Engineer: The target is ribonuclease H, with this sequence: MRKLWTDGSASPNPGPGGFSVIEDKKPVAMGREDLTTNIRMEGSAILEALKVLAGEEAEIWTDSEFWINVLTKWAPSWEKNGWKKKSGPIKNLSLVKKVFKAYREANAKLVWVRGHNGTTENELADEWANKAREKTSFPGLEILTVKTSEE

The starting minibinder is: QSIEAKIKEAKSDKEFIRLAVKVLKNHKELVPIAMRLVEARLAKAKKKGDEEKVDIFEELKYNLMLKLN

This is the structural model for those sequences.
Amino acid sequence: MRKLWTDGSASPNPGPGGFSVIEDKKPVAMGREDLTTNIRMEGSAILEALKVLAGEEAEIWTDSEFWINVLTKWAPSWEKNGWKKKSGPIKNLSLVKKVFKAYREANAKLVWVRGHNGTTENELADEWANKAREKTSFPGLEILTVKTSEE
Amino acid sequence: QSIEAKIKEAKSDKEFIRLAVKVLKNHKELVPIAMRLVEARLAKAKKKGDEEKVDIFEELKYNLMLKLN
Repeated sequence: MRKLWTDGSASPNPGPGGFSVIEDKKPVAMGREDLTTNIRMEGSAILEALKVLAGEEAEIWTDSEFWINVLTKWAPSWEKNGWKKKSGPIKNLSLVKKVFKAYREANAKLVWVRGHNGTTENELADEWANKAREKTSFPGLEILTVKTSEE
Repeated sequence: QSIEAKIKEAKSDKEFIRLAVKVLKNHKELVPIAMRLVEARLAKAKKKGDEEKVDIFEELKYNLMLKLN
């Protein structure tokens, strides 16, 4: 069973950000954006992991409690209720829909890992997310540019 | 030129956000001004249907709100 480790961040937040997907202790995907948020980069990492898997059975490891809650609890309920919640508009809605659709169509499950206490793979995902933000690529791997809206 | 003047005159959203993050970090007395300015830019992004900018400005607004109390 494949195991993919994901991480993403913006530093500062909001600000420049990057994400990575790690498999077998090597990056298999990297991306960046000049202007983004932690939440958006974490979600972009999971989305890219789902794309890399292309329907294959796998585990996707993340330290994002937010995205685990969105994908396994909140988005199913929000979708059923027409993408609304009582407390106000759903933040990051367009990205949430995109990642949730990909997750629902995938054959992967999410596994939470504590950040700062992480395994080697979680530390590598953090390291290569930062390298992506700084435009430092892994040999033979292109850093994807997550497109922003028009300025 | 002061940080207050720079943030009021910021020409691009990227420059504005950079300055607002600096206000959060080093110039907490200016948080109320940054809040008014982010609200204006958020409203503009919503009008344009620029969903990504809305998400970014909502995150910045949230960070500013944490400092207002």

Analyst: Every structure and change in binding discussed here is a computed prediction, not a measurement.

Engineer: Can you tell me whether E52W/K53E in the binder improves or worsens binding?

Analyst: It is predicted to worsen it. In binder helix 4, E52 only grazes the target, whereas W52 rests against target L35 and S149. However, E53 loses the lysine's faint contacts with target L35 and E151, and binder I17 comes off target P14. Either mutation could be responsible. The starting design remains the current lead.

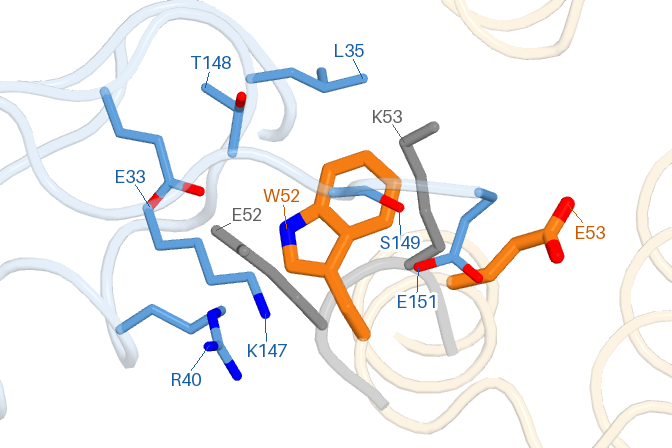
E52W/K53E near target L35, S149 and E151, with old side chains gray, new ones orange and target residues blue. These views use one predicted model apiece and draw its polar contacts as dashes; a bond that most other predictions lack is treated as absent in the text.

Engineer: Should the E52R/I56V variant bind worse than the current lead?

Analyst: No, it is expected to bind better. R52 settles against target E33, R40 and T148, which the glutamate only brushes, and the smaller V56 keeps the isoleucine's contacts with target P14, L35 and T36. A positive side chain may suit the acidic target E33 better than a negative one, though this trial doesn't separate the mutations. Both are carried forward.

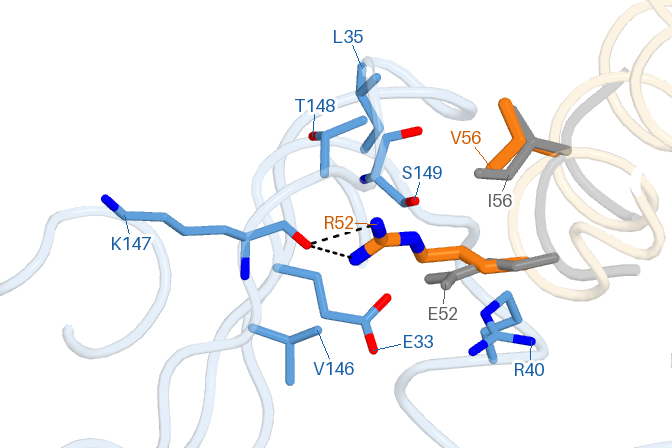
E52R/I56V with target E33, L35, R40 and T148.

Engineer: Briefly: A40M/E59Q and binding?

Analyst: No clear predicted effect, so neither is kept. Position 40 in binder helix 3 has no lasting target contact either way. Q59 loses the glutamate's hydrogen bond to target N13 but still lies against N13 and T37, which suggests that bond is dispensable.

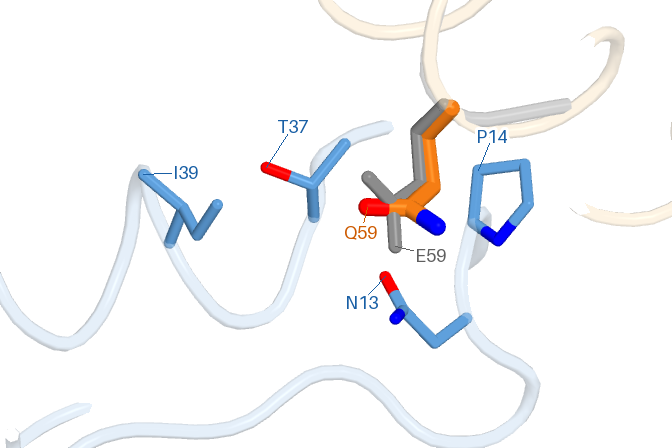
E59Q with target N13, P14 and T37.

Engineer: Would D55Q help or hurt the interaction?

Analyst: Hurt, and badly, by the prediction. In helix 4, binder D55 forms a salt bridge with target R40 and a hydrogen bond to the backbone of target N92. The variant has no reliable bound pose, so its contacts are unknown, but a neutral glutamine cannot supply that charge pairing. D55 stays.

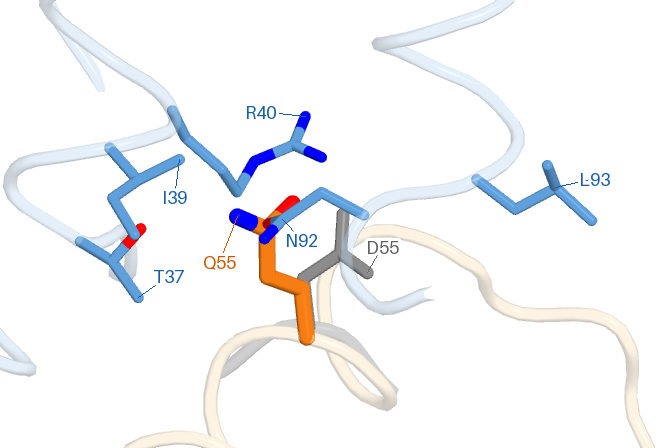
D55Q laid onto the earlier design's pose, with target R40 and N92.

Engineer: Will the target be bound less tightly after D55N/E59D?

Analyst: Yes, far less tightly in the model, and the pair is dropped. Asparagine removes the charge facing target R40, while aspartate shortens the side chain that reaches target N13 and T37. The binder can't be placed with confidence, and this trial alone can't divide the blame.

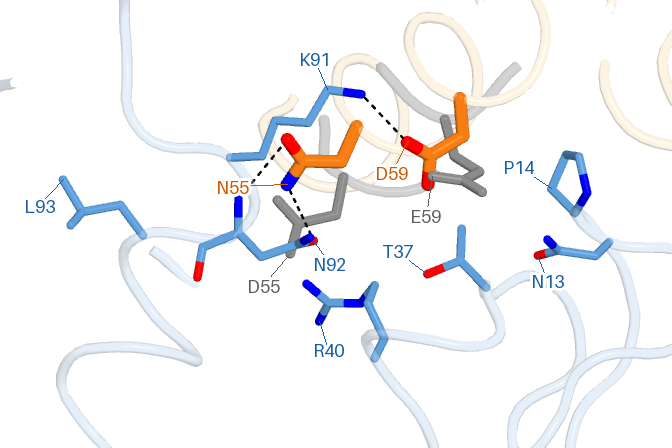
D55N/E59D with target N13, T37, R40 and N92.

Engineer: How would binding shift if the binder took on E59D alone?

Analyst: It is predicted to weaken greatly, again with no dependable pose. Aspartate keeps the charge but is one carbon shorter. Since the variant carrying glutamine holds up, reaching target N13 and T37 seems to matter more than charge. E59 is retained.

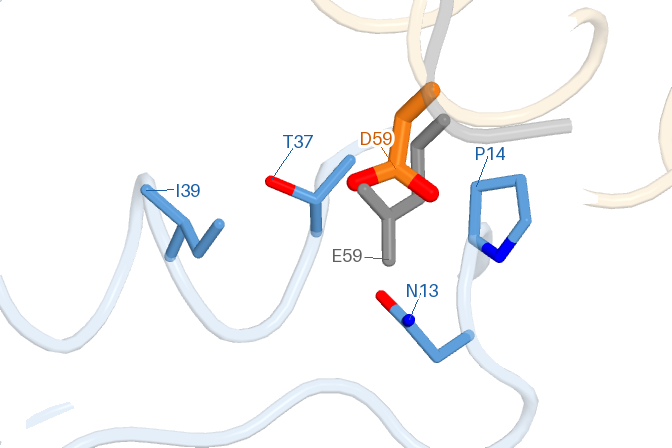
E59D with target N13, P14 and T37.

Engineer: Does V56I/E58D improve or worsen binding?

Analyst: It worsens predicted binding, so the current lead stands. I56 touches the same target P14, L35 and T36 as valine, and D58 sits against target K91, which E58 only skims. Meanwhile, binder R52 and D55 both lose their packing against target R40. That may be the cost, though it can't be assigned to either mutation.

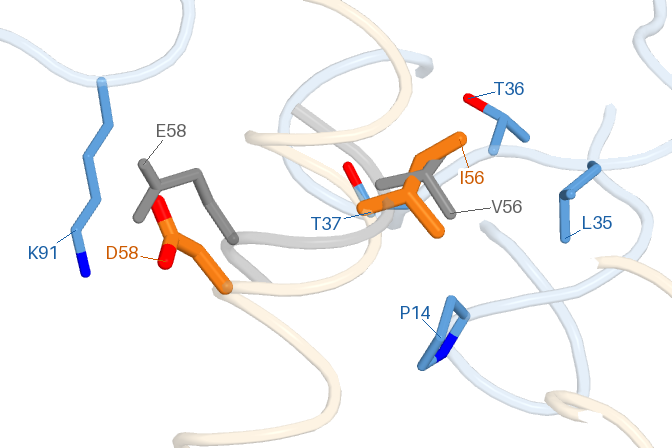
V56I/E58D with target P14, L35, T36 and K91.

Engineer: Should we expect N69Q to bind worse than the current lead?

Analyst: No, predicted binding is about the same. At the binder's C-terminal tip, neither amide has a steady hold on the target. N69 stays.

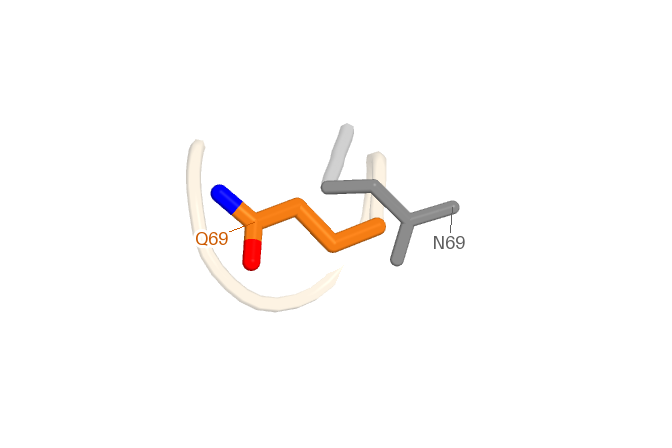
N69Q, with no target residue close enough to draw.

Engineer: In short, what does R52E/V56M do to binding?

Analyst: It severely impairs it in the prediction and is discarded. There is no trustworthy pose to explain why. Glutamate may be repelled by target E33, where R52 rests, and the longer methionine may fit poorly in valine's place against target P14, L35 and T36.

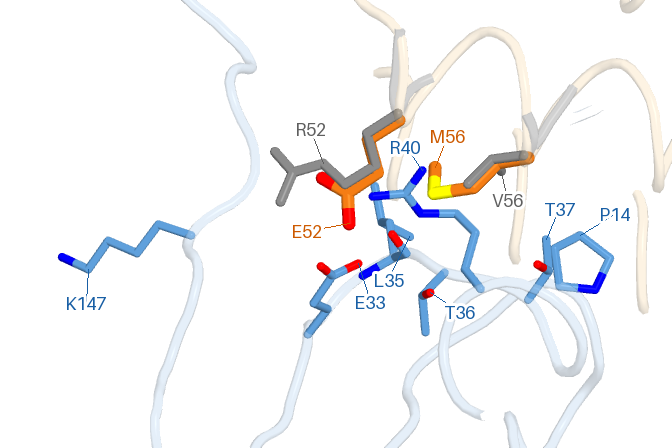
R52E/V56M laid onto the earlier design's pose, with target P14, E33, L35 and R40.

Engineer: Would I17L/L60V help or hurt?

Analyst: It is expected to hurt a great deal, so neither is adopted. Binder I17, in helix 2, lies against target P14 and L35, and binder L60 meets the same proline from helix 4. Changing the branching of one and shortening the other may spoil this hydrophobic fit, but the variant's pose is too uncertain to tell.

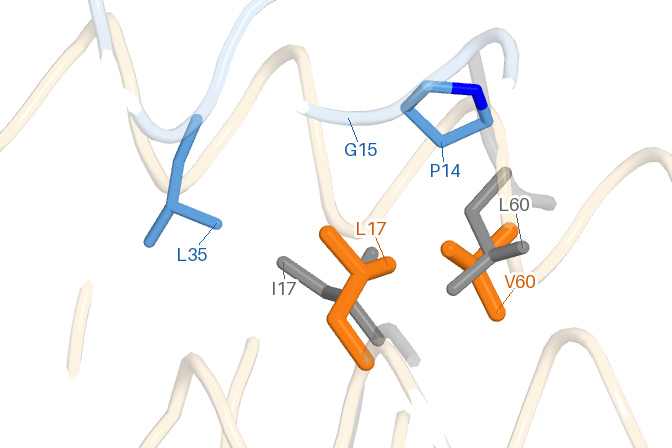
I17L/L60V with target P14, G15 and L35.

Engineer: Will the target be held less tightly after R52H/D55A?

Analyst: Yes, much less tightly, as modelled. H52 hydrogen-bonds to target E33 and the backbone of target L35, but A55 scarcely reaches target R40 and N92, losing both the salt bridge and the backbone hydrogen bond. Binder I17 also slips off target P14. The histidine's new bonds apparently can't make up for these losses, and the current lead is unchanged.

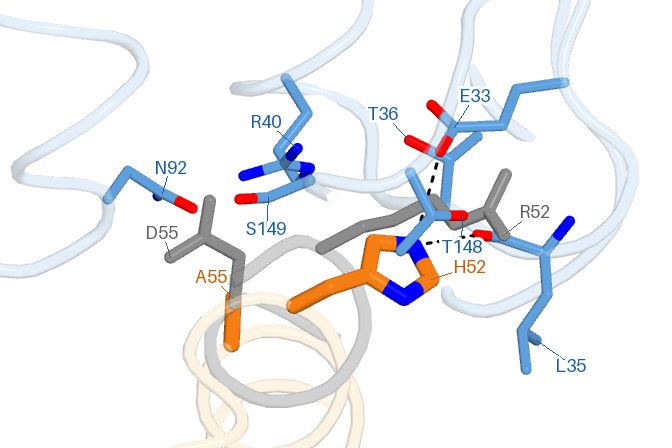
R52H/D55A with target E33, L35, R40 and N92.

Engineer: How would binding shift with D50A/D55E?

Analyst: The prediction is a large weakening, so both are left behind. In a binder loop, position 50 goes from no lasting contact to grazing target E150. E55 keeps the bond to the backbone of target N92 and meets target K91, but loses the salt bridge with target R40. Although two mutations come together here, this suggests that aspartate's length matters as well as its charge.

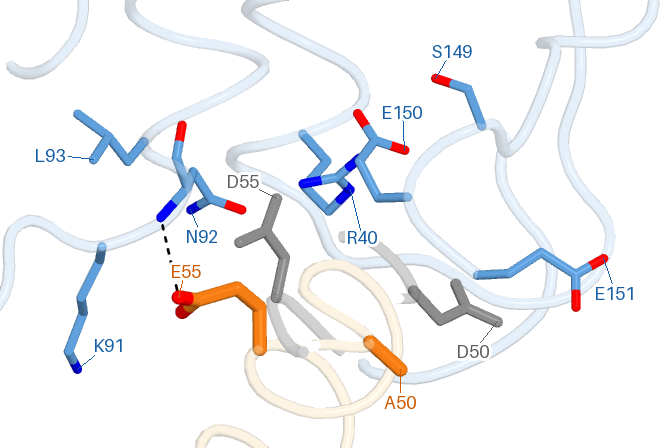
D50A/D55E with target R40, K91, N92 and E150.

Engineer: Can you tell me whether I17V improves or worsens binding?

Analyst: It improves predicted binding and joins the current lead. Valine touches target P14 and L35 just as isoleucine does, so the contacts don't explain the gain. Perhaps a side chain that is still beta-branched but one carbon smaller fits that surface more easily.

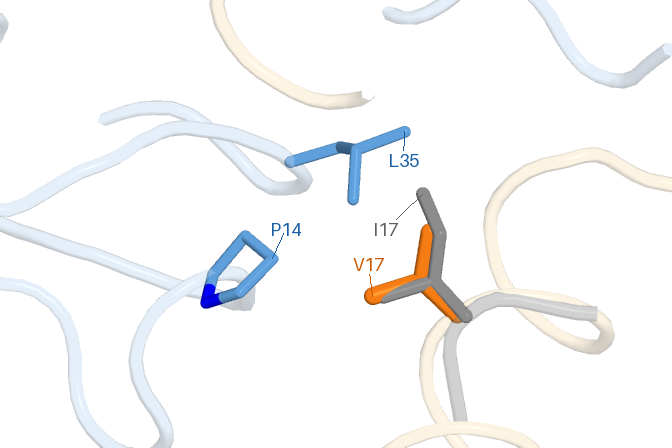
I17V with target P14 and L35.

Engineer: Should the Y62Q variant bind worse than the current lead?

Analyst: No, it is computed to bind about as well. In helix 4, Y62 hardly meets target K91, while Q62 hydrogen-bonds to it. A bond to a flexible lysine may gain little when water can do the same job. Y62 is kept.

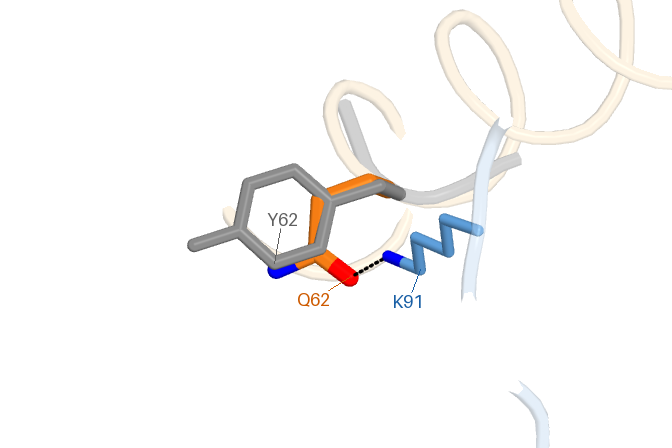
Y62Q with target K91.

Engineer: Briefly: K44F/E51W and binding?

Analyst: Predicted binding is greatly impaired, and the pair is set aside. Neither side chain at binder position 44 engages the target. W51 lies against target S94 and E151 but loses the glutamate's hydrogen bond to S94, and a new salt bridge between binder R52 and target E33 doesn't rescue the design. The lost bond or the added bulk may be responsible, though K44F could also contribute.

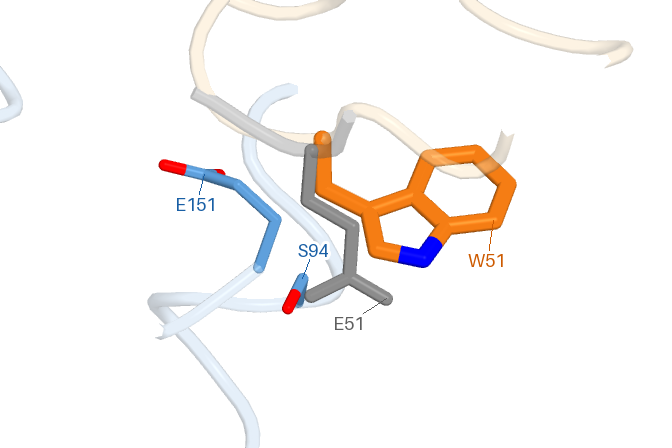
E51W with target S94 and E151.

Engineer: Would L24I help or hurt?

Analyst: Neither, really, according to the prediction. This position in binder helix 2 makes no persistent target contact as leucine or isoleucine, so L24 stays.

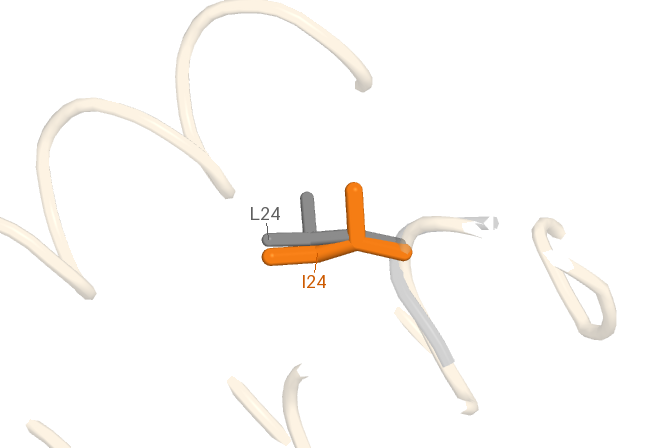
L24I, with no target residue near enough to show.

Engineer: Which design is best overall?

Analyst: The one carrying I17V/E52R/I56V, which has a confidently modelled interface and is predicted to bind far better than the start. Its sequence is: QSIEAKIKEAKSDKEFVRLAVKVLKNHKELVPIAMRLVEARLAKAKKKGDERKVDVFEELKYNLMLKLN

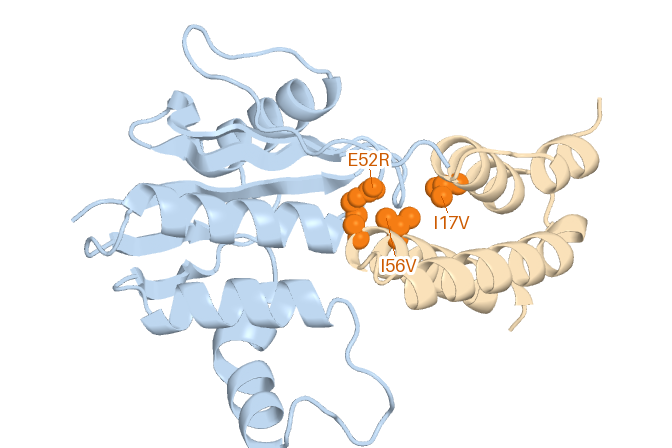
The whole final complex, with the target pale blue, the binder pale orange and side chains that differ from the start as orange spheres.

Engineer: What does this target want from a binder?

Analyst: The predictions favor an interface built on helix 4 and supported by helix 2. The clearest preference is aspartate at binder position 55, paired with target R40 and resting on target N92, since every variant replacing it fares far worse. Position 59 seems to need the reach of glutamate or glutamine toward target N13 and T37.

Around target P14 and L35, they favor compact hydrophobic side chains, with valine at binder positions 17 and 56 alongside L60. Arginine is favored at 52, although its benefit is never separated from that of V56, and binder E51 supplies a hydrogen bond to target S94. Binder K14, V21 and N63 meet target D34, P12 and the N13 backbone respectively, but no trial tests them.

The predictions argue against replacing D55 or shortening E59 and, less certainly because the mutations come in pairs, against bulkier residues at 51 or 56 and against I17L/L60V. Mutations confined to the fringe or beyond change little, and an extra contact does not by itself mean better predicted binding.